# Substitutions in a nanobody against 30S ribosomal protein S23

A lone phenylalanine marked the site on the target, 30S ribosomal protein S23. It sat in a helix just beyond a short loop, on a surface shared with several leucines and charged side chains.

Target sequence: MRRKHHDLRLWQESMILVREIYEATEKFPRDEVYSLTNQMRRAAISVPSNIAEGAGRMGPKEFLQFLSIARGSLSELDTQIILAKDLGYLNDTRNIQNRIERIFSLFGGLMNSLKGKVAN

Starting nanobody: ELQLVESGGGLVQAGGSLTVSCAASGDISSAFSLGWSRQAPGKERELVAEISFFGSINYADTVKGRFTISRDNAKNTLYLQMNSLKPEDTAMYYCAATRFGEEDGLEDHWGQGTQVTVSG

Co-folded model of the target and the binder:
């Protein structure tokens, strides 16, 4: 049985991002397993998890609240990607950064549309 | 472009029943909202019934208990069963769907309408 949020491009792209982060962090130093690796993976998982939770709530106001939380986690992850590159753990981040930009754009479009429905 | 085509309108005597249908050219199973609105001569368009993405069904006070909205996802078709019709129900009935677009923004779609005329 397919849930309604499975059809959201935002959710689909964020699920792909989680896979990409797990792959990217697989080769991080073992010293980071309980630090940066763990934090990046948690931030990535939080994005689709909060999208799904918001879609399962009772209305658009709650959906917006969880979307805001999810977008915050994406911002955290974006910063962690930059940090990982500065530390030399990642070399080519173009694919992941392009996906993050796409997901930010999708958050903007969906959230603005929902705010229009809530205000009127 | 999603197309909505209403049918089933006509002339009916007061106290009678009528079912109007709306055939969609694409998938409406995950729509943000599906509904019927009506517009009588000289009046503003009013919402009659709607099914929301979050699972709620809402009716205008003037039709509660008399009208029933339903859907058939296999046929991409929305229905409005109208019972105990009154002359005041005379109007052009419009099918409406709000869907998530390619960028998850909300997009409104309207049909051309079907005329329901209640005599007596």
């Amino acid at each position: 049985m397919r849930r309604k949020h499975h059809d959201l491009r935002l959710w689909q792209e964020s699920m792909i991002l989680v896979r990409e982060i797990y792959e990217a962090t697989e080769k991080f130093p073992r010293d980071e397993v309980y630090s940066l690796t763990n934090q990046m993976r948690r931030a990535a998982i939080s994005v689709p998890s909060n999208i799904a939770e918001g879609a399962g709530r009772m209305g658009p106001k709650e959906f917006l609240q969880f979307l805001s939380i999810a977008r915050g986690s994406l911002s955290e992850l974006d910063t962690q990607i930059i940090l990982a590159k500065d530390l030399g753990y990642l070399n080519d981040t173009r694919n992941i950064q392009n996906r993050i930009e796409r997901i930010f754009s999708l958050f903007g479009g969906l959230m603005n549309s929902l705010k229009g429905k809530v205000a009127n | 472009e999603l197309q909505l085509v209403e049918s089933g309108g006509g002339l009916v005597q007061a106290g009678g029943s009528l079912t109007v249908s709306c055939a969609a050219s694409g998938d409406i199973s995950s729509a943000f909202s599906l509904g019927w609105s009506r517009q009588a001569p000289g009046k503003e368009r009013e919402l009659v019934a709607e099914i929301s993405f979050f699972g709620s069904i809402n009716y205008a006070d003037t039709v509660k208990g008399r009208f029933t909205i339903s859907r058939d996802n296999a046929k991409n078709t929305l229905y409005l069963q109208m019972n105990s019709l009154k002359p005041e129900d005379t109007a052009m009935y419009y099918c409406a769907a709000t869907r998530f677009g390619e960028e998850d923004g909300l997009e409104d779609h309207w049909g051309q309408g079907t005329q329901v005329t209640v005599s007596g």

Every structure and every effect on binding described here was computed by a model that predicts and assesses interfaces, and none was measured. Each candidate was built from the running best, initially the starting nanobody, and compared with it.

## F54L

Binder F54, in CDR2, lay against target R57, M58, G59, P60 and F63. With leucine in its place, the candidate was predicted to bind much worse. The model found no reliable placement for it, so there were no new contacts to inspect. Leucine is hydrophobic but smaller than phenylalanine, which suggested that this patch needed the broad face of a ring.

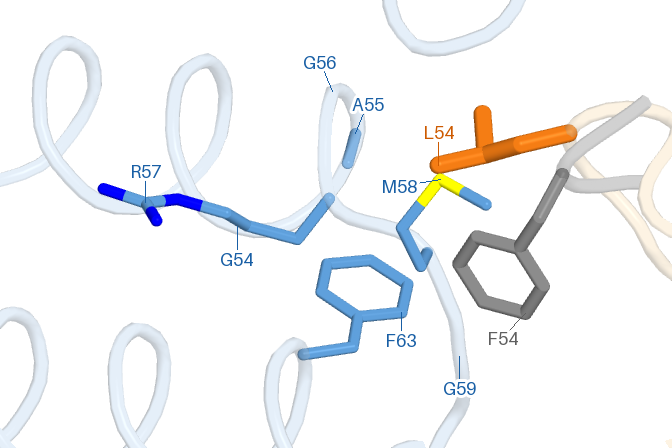
F54L beside target R57, M58, G59 and F63, with the old side chain in gray, the new one in orange and target residues in blue. These views use one predicted model apiece and draw its polar contacts as dashes; the description keeps to bonds found in a majority of the models.

## S52F/S56L

Two CDR2 serines were exchanged for hydrophobic residues. Binder S52 had only grazed target K4, and S56 had made no consistent contact. Predicted binding was reduced, and the arrangement of the complex became uncertain. The added bulk may have disturbed the loop carrying binder F53 and F54, but neither substitution could be blamed individually.

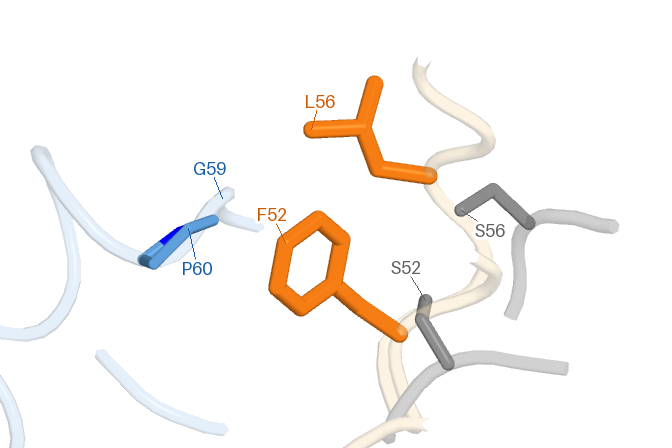
S52F/S56L, shown with target G59 and P60.

## F32T/G105Y

This candidate put threonine at CDR1 F32, which had rested on target L114 and K117, and tyrosine at CDR3 G105, which had brushed target G109 and S113. It was predicted to bind far worse and could not be placed with confidence. Loss of the CDR1 ring, crowding against the target helix, or both might have been responsible.

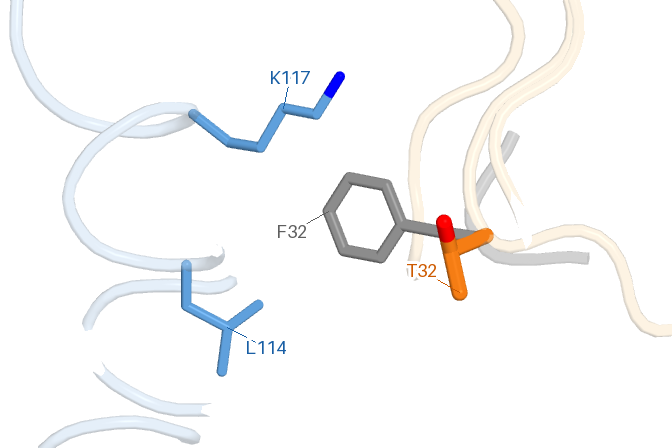
The F32T substitution near target L114 and K117.

## L106R

In CDR3, binder L106 made a backbone hydrogen bond to target S113 and lay against S113 and K117. Substituting arginine greatly reduced predicted binding. No trustworthy complex emerged, but a positive charge beside target K117, in place of a compact hydrophobic group, was a plausible cause.

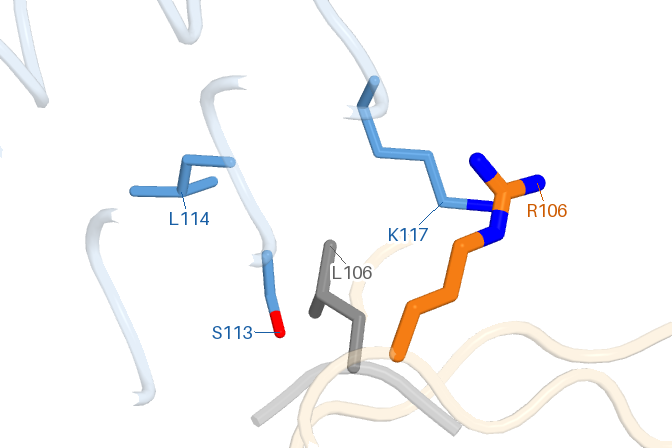
L106R laid onto the earlier design's pose, with target S113, L114 and K117.

## F32Q/F53W

Glutamine replaced binder F32, the partner of target L114 and K117. Tryptophan replaced CDR2 F53, which had touched target K4 and A55 and formed a backbone hydrogen bond to K4. The pair was predicted to bind much worse, with no well-defined binding mode. One substitution removed a ring and the other enlarged one, and this candidate alone could not separate their effects.

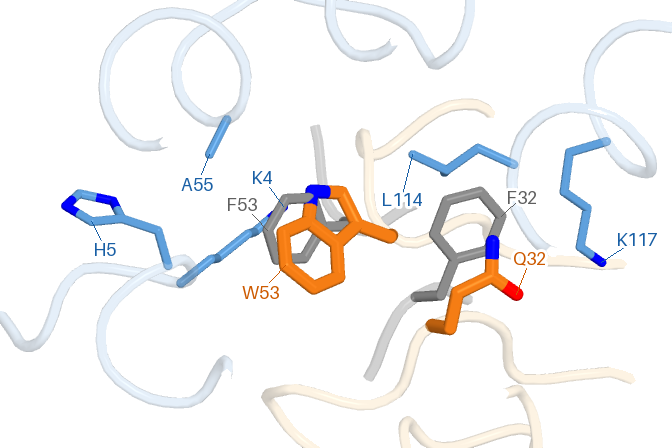
F32Q/F53W among target K4, H5, A55, L114 and K117.

## F53H

Histidine took the place of binder F53 next to target K4 and A55. Predicted binding fell sharply, and the model did not settle on a pose. Histidine's ring is smaller and more polar than phenylalanine's, so it probably offered too little nonpolar surface to the alanine and the lysine's hydrocarbon stem.

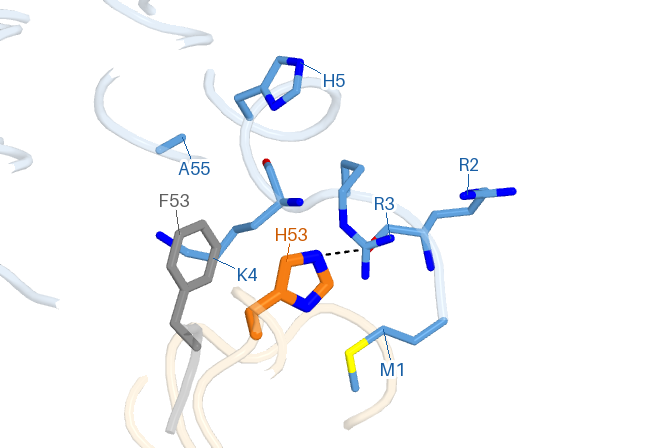
F53H with target M1 through H5 and A55.

## F32R

Binder F32, in contact with target L114 and K117, was changed to arginine. The result was a large reduction in predicted binding, which left the starting nanobody as the running best. Although the new contacts could not be read reliably, a cationic side chain seemed a poor partner for both a leucine and a lysine.

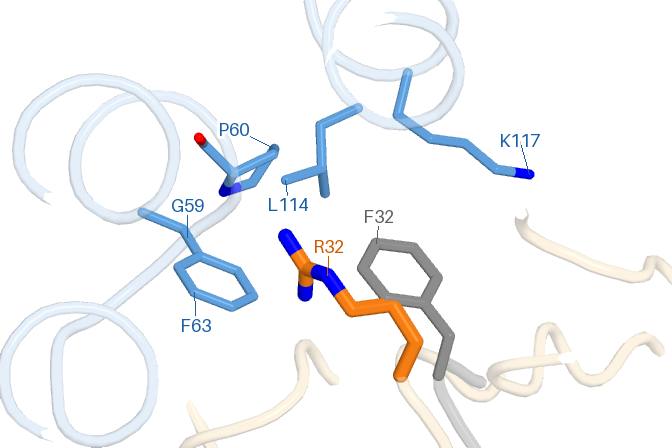
F32R shown with target P60, F63, L114 and K117.

## D104G/G105S

Two CDR3 neighbours changed together. Binder D104 had pressed against target L8, R9 and L110 and hydrogen-bonded to the backbone of R9 and L10, while binder G105 had skimmed target G109 and S113. This candidate was predicted to bind much better and became the running best.

The new G104 formed a backbone-to-backbone hydrogen bond with target L110, and the new S105 lightly touched target G109, L110 and S113. Binder L106 gained packing against target L110, while binder E103 lost its packing against the target's own L106. Removing a carboxylate from between leucines may have spared the cost of burying a charge and let the loop settle against the helix, although the two substitutions were not tested separately.

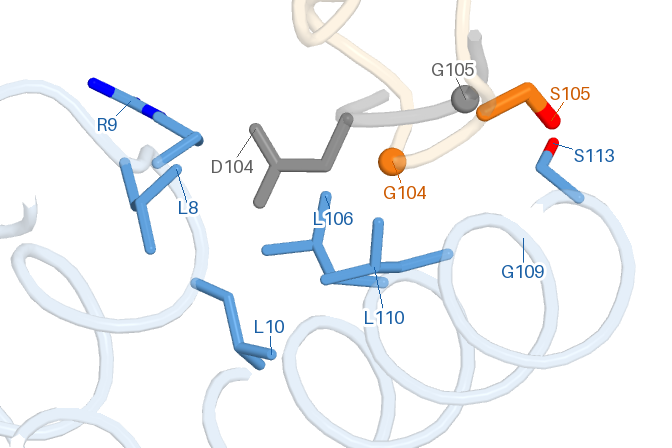
D104G/G105S beside target L8, R9, L10, G109, L110 and S113.

## F53W

With D104G/G105S in place, tryptophan was substituted for binder F53, the neighbour of target K4 and A55. Predicted binding improved, and the substitution was carried forward.

W53 kept those contacts and the backbone hydrogen bond to K4, and it also reached target L8 and F63. The larger ring system probably helped by spanning more hydrophobic surface. Elsewhere, binder D27 no longer sat close to the like charge of target D7, binder S30 lost its hydrogen bond to D7, and binder F32 lost its packing against target K117.

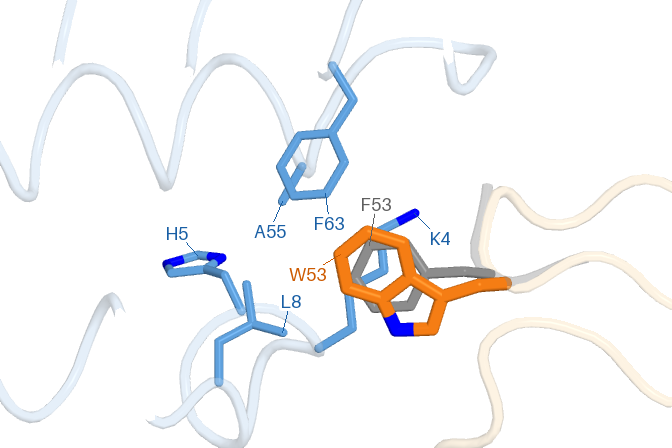
F53W with target K4, H5, L8, A55 and F63.

## G104K/L106W

Lysine replaced binder G104, whose backbone had bonded to that of target L110. Tryptophan replaced binder L106, which had nestled among target L110, S113, L114 and K117. Binding was predicted to be far worse, and no dependable pose was found. Either large side chain might have pushed CDR3 away from the helix.

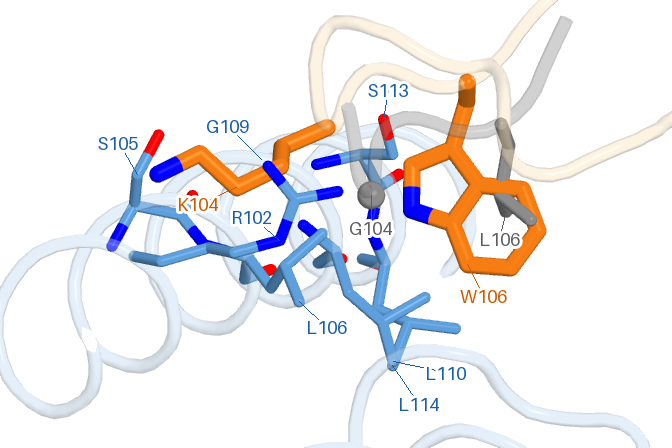
G104K/L106W laid onto the earlier design's pose, with target L106, G109, L110, S113 and L114.

## G104V/D108W

Here binder G104, beside target L110, became valine, and CDR3 D108, which had formed a salt bridge with target K117, became tryptophan. Predicted binding was greatly reduced, and the nanobody's position was left in doubt. Tryptophan cannot form a salt bridge, and branched valine tolerates fewer backbone shapes than glycine, so either substitution could have caused the loss.

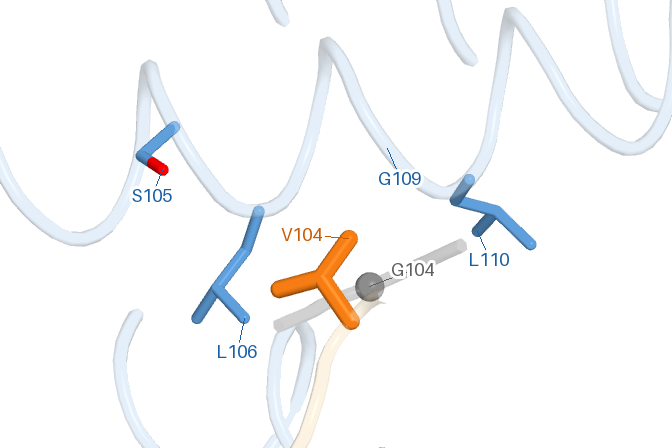
The G104V substitution near target S105, L106, G109 and L110.

## T98Q/E103M

Both of these CDR3 positions had made only glancing contacts, binder T98 with target K117 and binder E103 with target S105, L106 and G109. The candidate carrying glutamine and methionine was predicted to bind worse.

M103 remained as peripheral as the glutamate, while Q98 hydrogen-bonded to target K117. That lysine regained contact with binder F32 but lost its packing with binder L106 and its salt bridge with binder D108. Trading a charged partner for a neutral one may have been unfavorable, though a contribution from E103M could not be excluded.

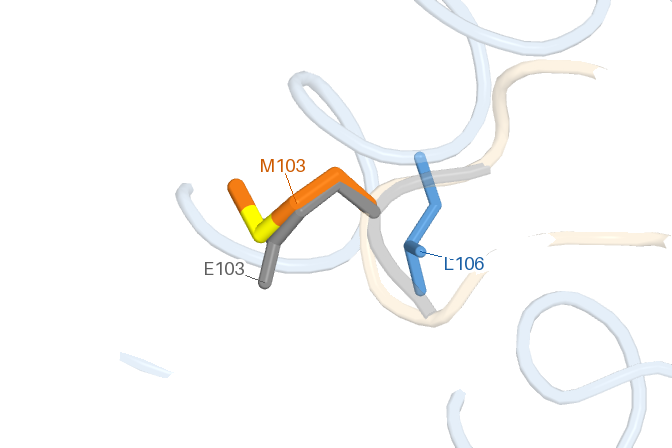
The E103M substitution beside target L106.

## F32Q

In the running best, binder F32 leaned on target L114. Glutamine at this position, with no other change, was predicted to bind much worse and gave no convincing complex. Like the arginine result, this pointed to a need for hydrophobic contact with L114. It also suggested that F32Q had been the damaging half of F32Q/F53W, although CDR3 had changed since then.

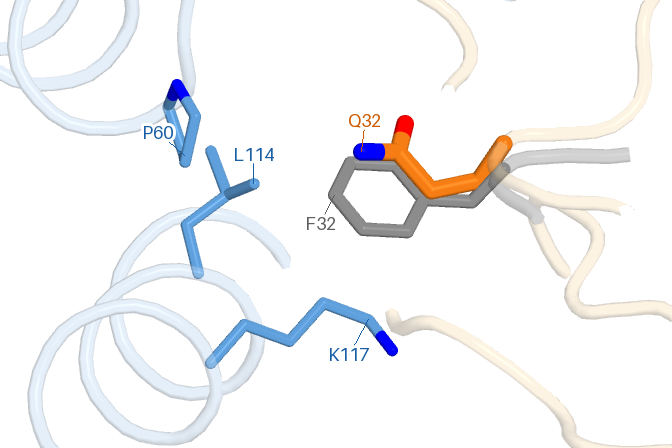
F32Q with target P60, L114 and K117.

## F54S

Serine replaced binder F54, which now covered target M58, G59, P60 and F63. A large drop in predicted binding followed. Of those partners, S54 retained only M58, and binder framework residue R71 came close to the like charge of target K4. Since leucine had also fared poorly, the likeliest reading was that smaller side chains could not cover this patch as the ring did.

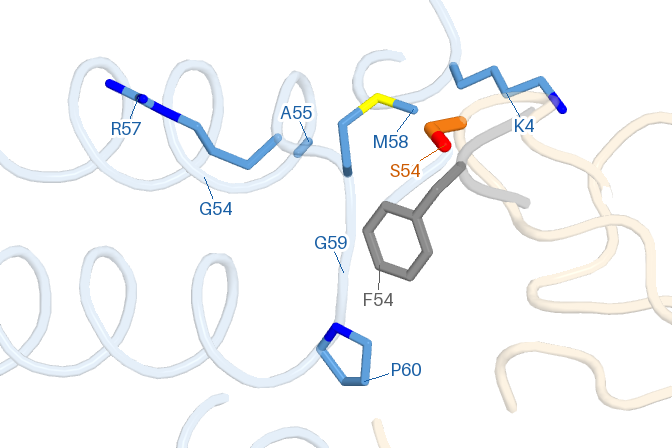
F54S shown with target K4, R57, M58, G59 and P60.

## S105W

Binder S105, in CDR3, sat against target G109. With tryptophan there, the candidate was predicted to bind worse. W105 still rested on G109 and found no additional partner. Its bulk apparently bought nothing, but the contacts did not explain the reduction.

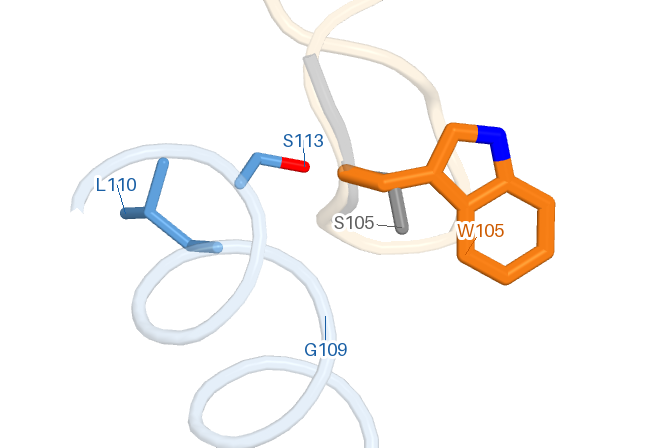
S105W near target G109, L110 and S113.

## S30N

Binder S30, in CDR1, was in only faint contact with target D7 when asparagine was substituted. Predicted binding improved, and this candidate became the running best. N30 lay against target K4 and D7, hydrogen-bonding to D7 and to the backbone of K4. Its longer amide side chain probably reached polar partners that serine could not engage together.

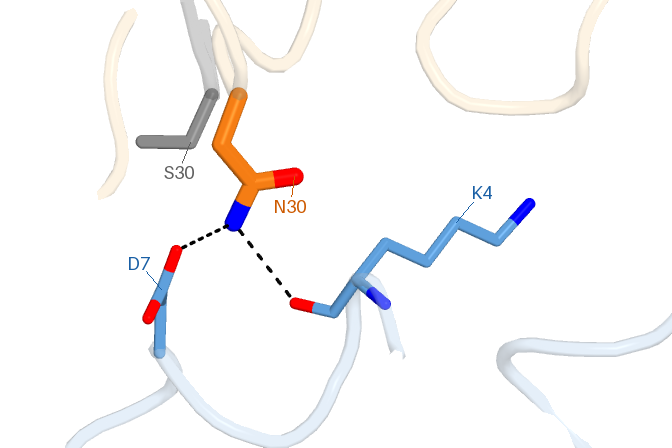
S30N beside target K4 and D7.

## The overall best: S30N/F53W/D104G/G105S

The design carrying these substitutions was predicted to bind far better than the starting nanobody, and its interface was modelled with confidence.

Final sequence: ELQLVESGGGLVQAGGSLTVSCAASGDISNAFSLGWSRQAPGKERELVAEISWFGSINYADTVKGRFTISRDNAKNTLYLQMNSLKPEDTAMYYCAATRFGEEGSLEDHWGQGTQVTVSG

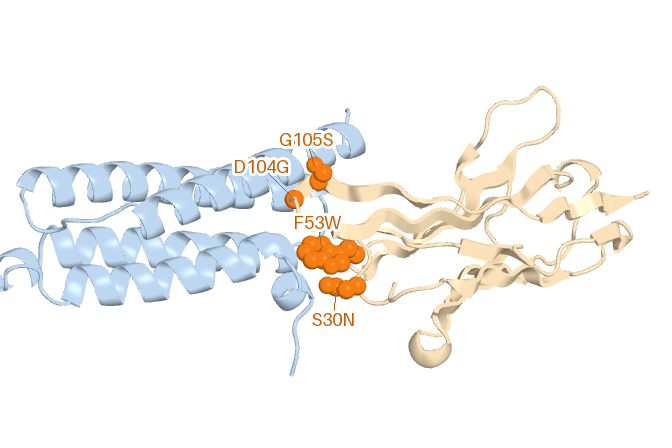
The whole final complex, with the target in pale blue, the binder in pale orange and the side chains that differ from the start as orange spheres.

## What this target wanted from a binder

The predictions favored large aromatic side chains in CDR2: W53 against target K4, L8, A55 and F63, and F54 across target M58, G59, P60 and F63. They also favored hydrophobic residues facing the target's L110 to K117 stretch, where binder F32 met L114 and binder L106 lay along the helix. Binder F100 contacted target L8 and L110, but was never varied.

Around this core, the preferred design had an amide at binder position 30 for target K4 and D7, a glycine at 104 (introduced with serine at 105) for backbone bonding to target L110, and an acid at 108 for target K117. The evidence for positions 104 and 108 came only from paired substitutions.

The predictions disfavored smaller side chains at binder positions 53 and 54, polar or charged ones at 32, and arginine at 106. Every candidate that placed a bulky new residue at 104 to 106 was also predicted to bind worse, which argued for keeping that part of CDR3 compact.